Designing an antibody against a DUF4440 domain-containing protein

An aspartate in a loop between two strands is the most distinctive residue of this site on the target, a DUF4440 domain-containing protein. The starting antibody Fv surrounds it with histidine and arginine side chains from the heavy chain, while the light chain lies against a nearby target helix.

Target sequence: MTSTEALTVPSAIREADRAVRAVIDAVCAAWAANDADAFVEPYAPDATVLLPGTFRHDREELRTAMAAAFAGPLKGSRALNEVQSVRFPGEDTALVICTRSVVLAGEDEPREESHALDSWVLSASDGAWWVRGFHGCPAHQA

Starting design: VH: QVQLVQSGAEVKKPGSSVKVSCKASGGTFNDDHIHWVRQAPGQGLEWIGRIETAYGITNYNQKFKGRATITADKSTSTAYMELSSLRSEDTAVYYCARFKLRRYGFTSYWGQGTLVTVSS VL: QIQLTQSPSSLSASVGDRVTITCSASSSVIPIYWYQQKPGKAPKAWIYYSEVLQSGVPSRFSGSGSGTDYTLTISSLQPEDFATYYCQQTNFPTTTFGGGTKVEIK

This is the structural model for those sequences.
Amino acid sequence: MTSTEALTVPSAIREADRAVRAVIDAVCAAWAANDADAFVEPYAPDATVLLPGTFRHDREELRTAMAAAFAGPLKGSRALNEVQSVRFPGEDTALVICTRSVVLAGEDEPREESHALDSWVLSASDGAWWVRGFHGCPAHQA
Amino acid sequence: QVQLVQSGAEVKKPGSSVKVSCKASGGTFNDDHIHWVRQAPGQGLEWIGRIETAYGITNYNQKFKGRATITADKSTSTAYMELSSLRSEDTAVYYCARFKLRRYGFTSYWGQGTLVTVSS
Amino acid sequence: QIQLTQSPSSLSASVGDRVTITCSASSSVIPIYWYQQKPGKAPKAWIYYSEVLQSGVPSRFSGSGSGTDYTLTISSLQPEDFATYYCQQTNFPTTTFGGGTKVEIK
């Protein structure tokens, strides 16, 4: 490690954390816009999404599913995400735990049945952090 | 030791097309994203587009959509950028580039540049 | 597509001056990258993750900002710092460069 790298290591850790959190925020913003194309943009082409009873095998399958959802049951909805932890098990990998809930069109509060704990796997490449995997786990009432 | 070696300079007439090559060596081509960036004389950097070499998926600057075509050949570890309907304002140095981010590091790799001159 | 607007497009400064270059994004981007380019050369990566200096970059350089507004600062300009500086965002699916800021000797 060069002297410059040693002096900037804490800064790189903080900025990597912020960059990873920004990916989560971008996905959430795309949900609020009901924009399926924007929603999948941070996902790698081979990214997988697991939800109860549902497996989206890649980014294109996810895009198609989200487009249908935004034209139907999620039209006008927004997601409320709160990052609980960000961990870096390696230099190019991030693991994120979020809580999520959904506010449907015309409502002020999230539906209790929409509460979930989400696990995100991201990797760094091409100058950005990309979603490689997502697993949504429904939560019981607290 | 990642190296990006581009094809040589070209002189083209307005209305024609140019295809610039970028051969990658010293790393893996299959997990690369190859970008194309141009710089007209005395002007700034302008992103043209990129290709995900593993899947052949491309994204373009909207300004070039319809005129730029980016492809890759895994067997030769070479990416290509073709620009059609050339005009004098397309005169520029064209670069291929690769960006590699890590938690503790970032490296940009640039080809040597290919001068494309569009003149009658 | 995200647009990056750099200001100023050029500036003249004396050795020892403090120089500040701004990069404003049309929508939120995290992070921003900075490049230094000298005539006839490809750009060099200079600052990544908005504020982390590349190896070999002098400590007089710093980067800051978040969301839509970013700056590159040179605390005491040196003769070797006269160059053009570009910001870049690389958030999928596109990347963009700012228009550049040329720093010239006064």

All structures and changes in binding described here come from a computer model's assessment of predicted interfaces, and none is measured. Residues are numbered sequentially along each chain, without a standard antibody scheme, and the loop aspartate is target D126.

1. What does light-chain F92->Y do in CDR-L3? The mutant is a poorer predicted binder than the starting design. The phenylalanine rests against target E41, R59 and W130, but the tyrosine version cannot be placed reliably, so its contacts are unknown. The added hydroxyl may be hard to accommodate among those side chains. F92 stays.

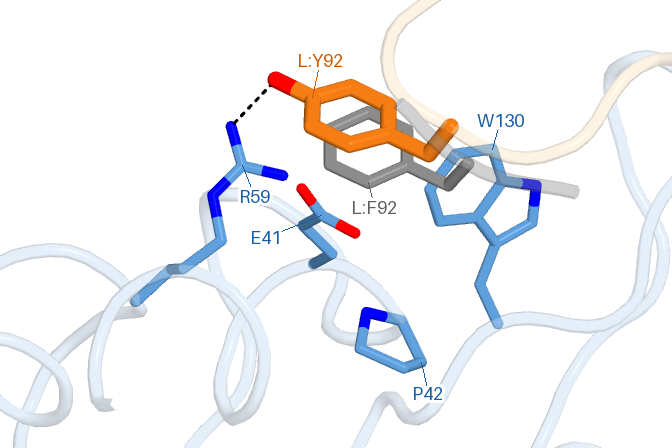
Light-chain F92->Y, with the old side chain in gray, the new one in orange and target E41, P42, R59 and W130 in blue. The close-ups each come from a single predicted structure, whose polar contacts are dashed; the text follows the consensus of the predictions, so the two can differ.

2. How does the neighboring change, light-chain P93->R, fare? It ranks better, and this mutant becomes the best design so far. Arginine lies against target E41, as proline did. Nearby, light-chain F92 gains contact with target W129, while light-chain T90 loses its packing against target G127 and its hydrogen bond to that residue's backbone. A positive charge beside a glutamate is a plausible benefit, although no salt bridge appears at this stage. Removing proline may also let the loop settle differently.

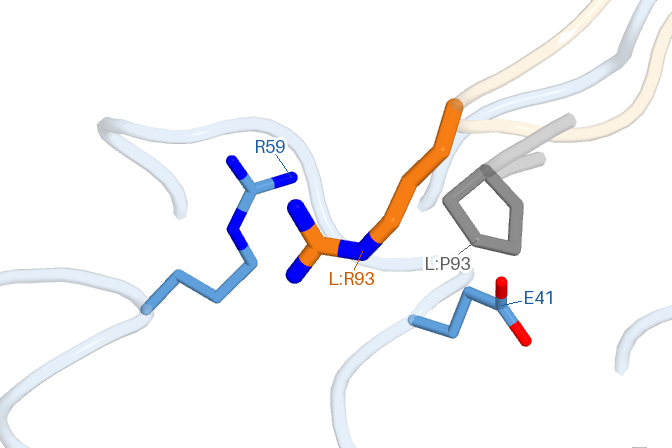
Light-chain P93->R, shown with target E41 and R59.

3. What happens with light-chain Y49->A in CDR-L2? The mutant is predicted to bind much more weakly than the best design so far, and Y49 is kept. The tyrosine covers target E15, A16 and A19 on the helix and hydrogen-bonds to target W129. The mutant yields no dependable structure, but a methyl group could neither span that surface nor supply the hydrogen bond. The helix's small alanines probably leave a good seat for a flat ring.

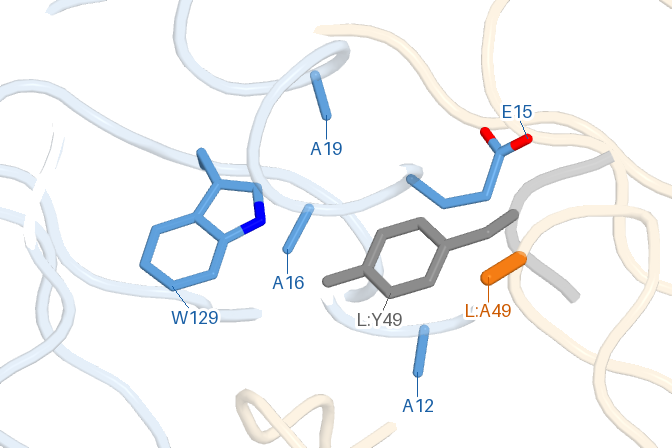
Light-chain Y49->A, shown with target A12, E15, A16, A19 and W129.

4. Where does heavy-chain L101->G, in CDR-H3, leave the design? It ranks far lower, and the change is dropped. Leucine sits against target A124, G127 and A128, the small residues flanking D126. How the glycine version would dock is uncertain. Glycine removes the nonpolar side chain and loosens the backbone, and either effect could account for the loss.

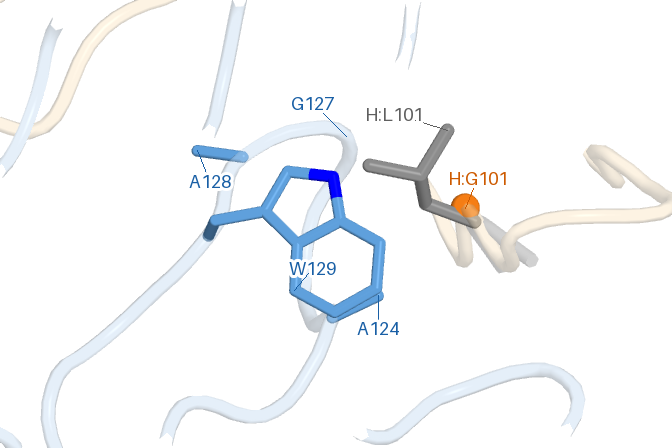
Heavy-chain L101->G, shown with target A124, G127, A128 and W129.

5. What comes of light-chain E51->N in CDR-L2? The mutant ranks about the same, so E51 remains. Glutamate forms a salt bridge with target R14 but also presses against the like charge of target E15. Asparagine gives up the salt bridge, keeps touching E15 and hydrogen-bonds to target S11 and E15. The lost attraction seems to be balanced by the relief from repulsion and the new hydrogen bonds.

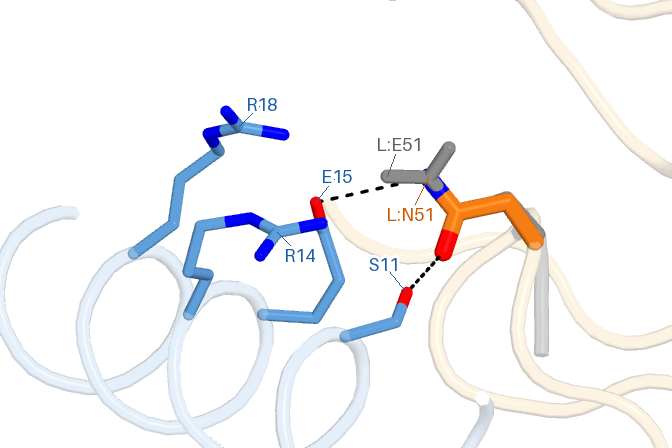
Light-chain E51->N, shown with target S11, R14, E15 and R18.

6. How does heavy-chain H33->F in CDR-H1 compare? It is predicted to bind more tightly, and the change joins light-chain R93 in the best design so far. Just before the change, histidine touches target D126 and hydrogen-bonds to it. Phenylalanine loses that bond but lies against both D126 and target W130. A nonpolar side chain may suit this spot because heavy-chain H35 and R50 already give the aspartate polar partners.

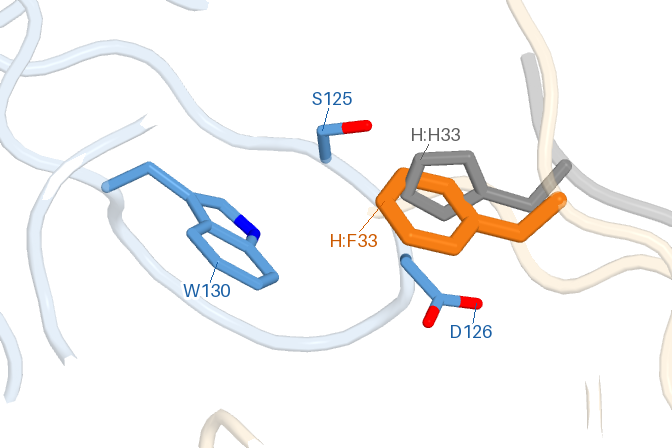
Heavy-chain H33->F, shown with target S125, D126 and W130.

7. What is the effect of heavy-chain F99->L in CDR-H3? It is expected to hurt a great deal, so F99 is retained. In the best design so far, the phenylalanine only grazes target D126 and G127, and the leucine version has no trustworthy placement. These contacts do not explain so large a loss. The ring may instead support the shape of CDR-H3 or the packing between the antibody's chains.

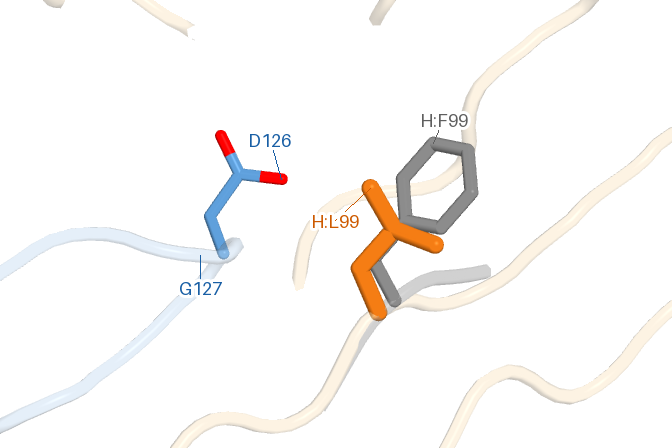
Heavy-chain F99->L, shown with target D126 and G127.

8. What follows from heavy-chain F33->P? The ranking is essentially unchanged, and F33 stays. Proline keeps the contact with target D126 and loses the one with target W130. Meanwhile, heavy-chain D32 gains a hydrogen bond to target S125, and heavy-chain F99 settles against D126. These gains may make up for the missing aromatic ring, which suggests that reaching W130 from here is optional.

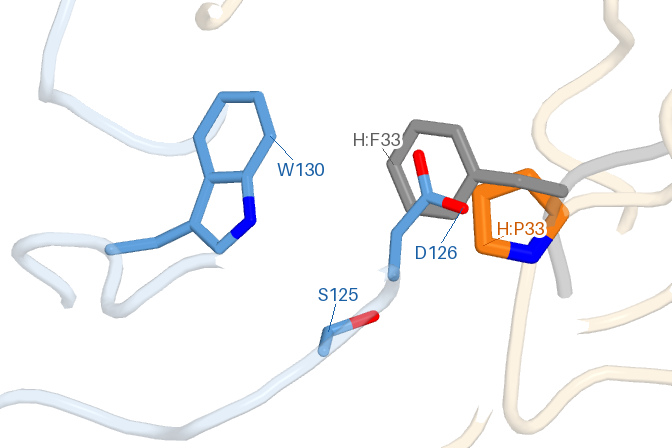
Heavy-chain F33->P, shown with target S125, D126 and W130.

9. How does the design respond to heavy-chain H35->K in CDR-H1? It ranks worse, and H35 is kept. Histidine touches target D126 and hydrogen-bonds to it. Lysine makes a salt bridge instead, and light-chain F92 loses its contact with target W129. Since heavy-chain R50 already pairs with D126, another positive charge may add too little to repay the cost of burying it and losing the histidine's fit.

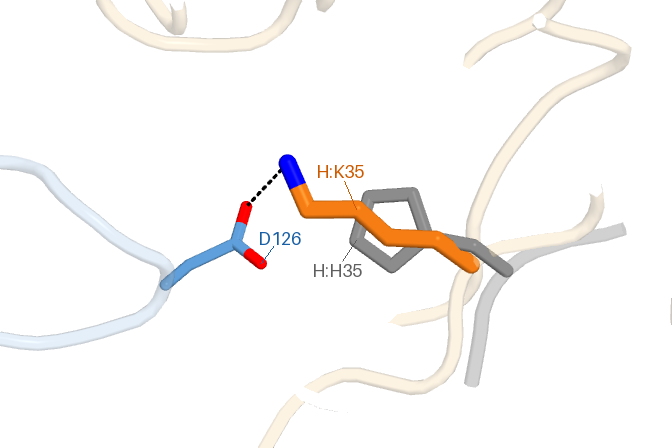
Heavy-chain H35->K, shown with target D126.

10. What about light-chain Y33->D in CDR-L1? This mutant is a far poorer predicted binder and is set aside. Tyrosine lies against target G127 and hydrogen-bonds to its backbone. Aspartate makes no lasting contact with the target, and light-chain I30 also loses touch with target A22. The short side chain probably cannot reach the loop, and its negative charge may be unwelcome near target D126.

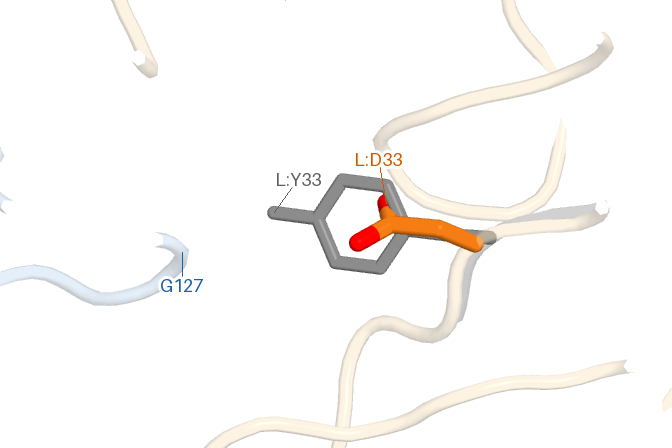
Light-chain Y33->D, shown with target G127.

11. Where does heavy-chain F33->K rank? It ranks lower than the best design so far, which keeps F33. Lysine still touches target D126 and W130 and adds a hydrogen bond to target S125, while heavy-chain F99 gains contact with D126. The contacts alone do not account for the decline. Because phenylalanine and proline both fare better than histidine or lysine, the likeliest reading is that this position prefers a nonpolar residue.

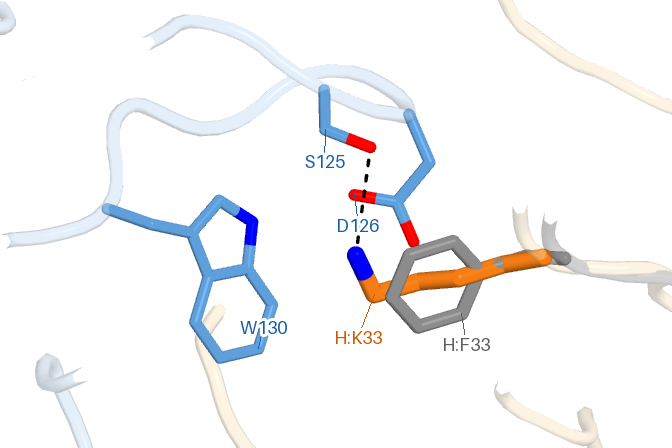
Heavy-chain F33->K, shown with target S125, D126 and W130.

12. What does heavy-chain L101->F do? The mutant is predicted to bind far more weakly, so L101 remains. Leucine fits against target A124, G127 and A128, whereas the model cannot settle on an arrangement with phenylalanine. The rigid ring may be too bulky so close to the target's backbone. Together with the glycine result, this points to a need for a particular size and shape.

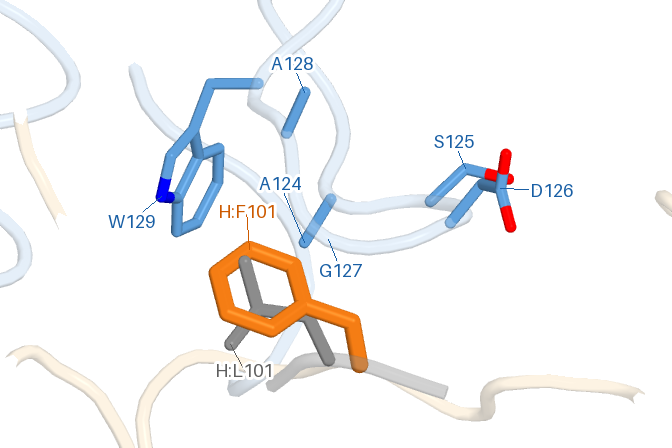
Heavy-chain L101->F, shown with the target stretch from A124 to W129.

13. How does heavy-chain Y104->S in CDR-H3 turn out? It is a much better predicted binder and becomes the best design so far. Tyrosine touches target I13 and E91, with a backbone hydrogen bond to E91. Serine keeps that bond and adds another to E91 through its side chain. Heavy-chain R103 gains a salt bridge with E91 and contact with target W129. Heavy-chain L101 loses contact with target A124 but forms a backbone-to-backbone hydrogen bond with target D126. The smaller residue apparently lets the whole loop seat more favorably.

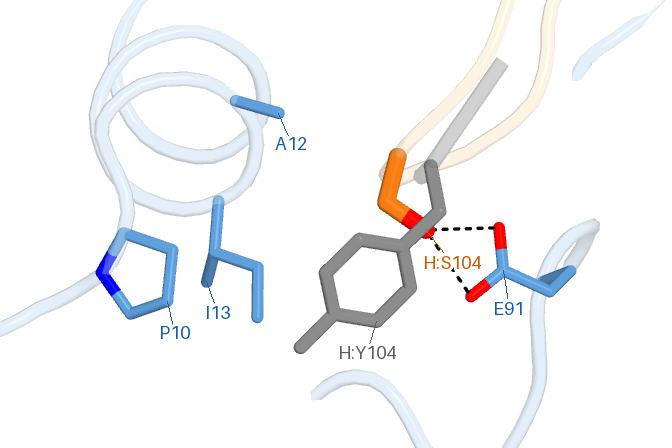
Heavy-chain Y104->S, shown with target P10, A12, I13 and E91.

14. What results from light-chain E51->Q? Predicted binding is about the same, and the change is not carried forward. Glutamine gives up the salt bridge with target R14, removes the like-charge pairing with target E15, hydrogen-bonds to E15 and touches both it and target P10. As with asparagine, the gains and losses appear to cancel.

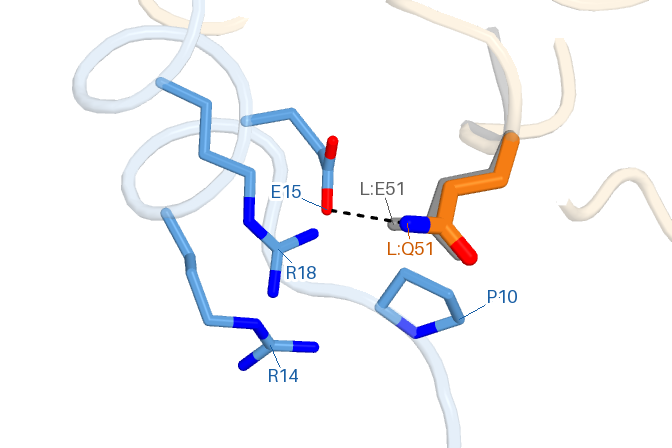
Light-chain E51->Q, shown with target P10, R14, E15 and R18.

The best design overall combines light-chain P93->R with heavy-chain H33->F/Y104->S. It ranks far better than the start, and its interface is predicted with confidence. In that interface, light-chain R93 forms a salt bridge with target E41.

Final design: VH: QVQLVQSGAEVKKPGSSVKVSCKASGGTFNDDFIHWVRQAPGQGLEWIGRIETAYGITNYNQKFKGRATITADKSTSTAYMELSSLRSEDTAVYYCARFKLRRSGFTSYWGQGTLVTVSS VL: QIQLTQSPSSLSASVGDRVTITCSASSSVIPIYWYQQKPGKAPKAWIYYSEVLQSGVPSRFSGSGSGTDYTLTISSLQPEDFATYYCQQTNFRTTTFGGGTKVEIK

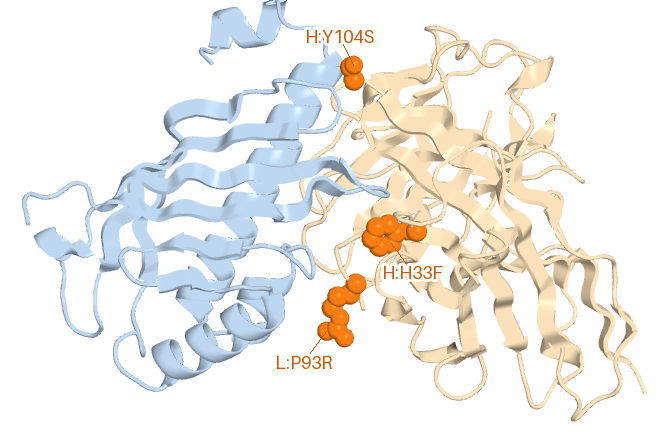
The whole final complex, with the target in pale blue, the binder in pale orange and the side chains that differ from the start as orange spheres.

What does this target want from a binder? Around target D126, the predictions favor histidine at heavy-chain 35 and a nonpolar residue, phenylalanine or proline, at heavy-chain 33, alongside the untested salt bridge from heavy-chain R50. The small target residues G127 and A128 are best met by leucine at heavy-chain 101, with light-chain Y33 reaching the G127 backbone. Heavy-chain F99 is worth keeping despite its scant contact.

At target E91, the predictions favor a small hydrogen-bonding residue, serine, at heavy-chain 104, next to the salt bridge from heavy-chain R103. They also favor light-chain Y49 against the target helix, light-chain F92 beside target W129 and W130, and light-chain R93 by target E41. Light-chain 51, between opposite target charges, accepts glutamate, asparagine or glutamine about equally.

The predictions argue against lysine at heavy-chain 33 or 35, even with an aspartate close by. They also disfavor short replacements for light-chain Y33 and Y49, a hydroxyl on light-chain F92, leucine at heavy-chain 99, and either removing or enlarging the side chain of heavy-chain L101.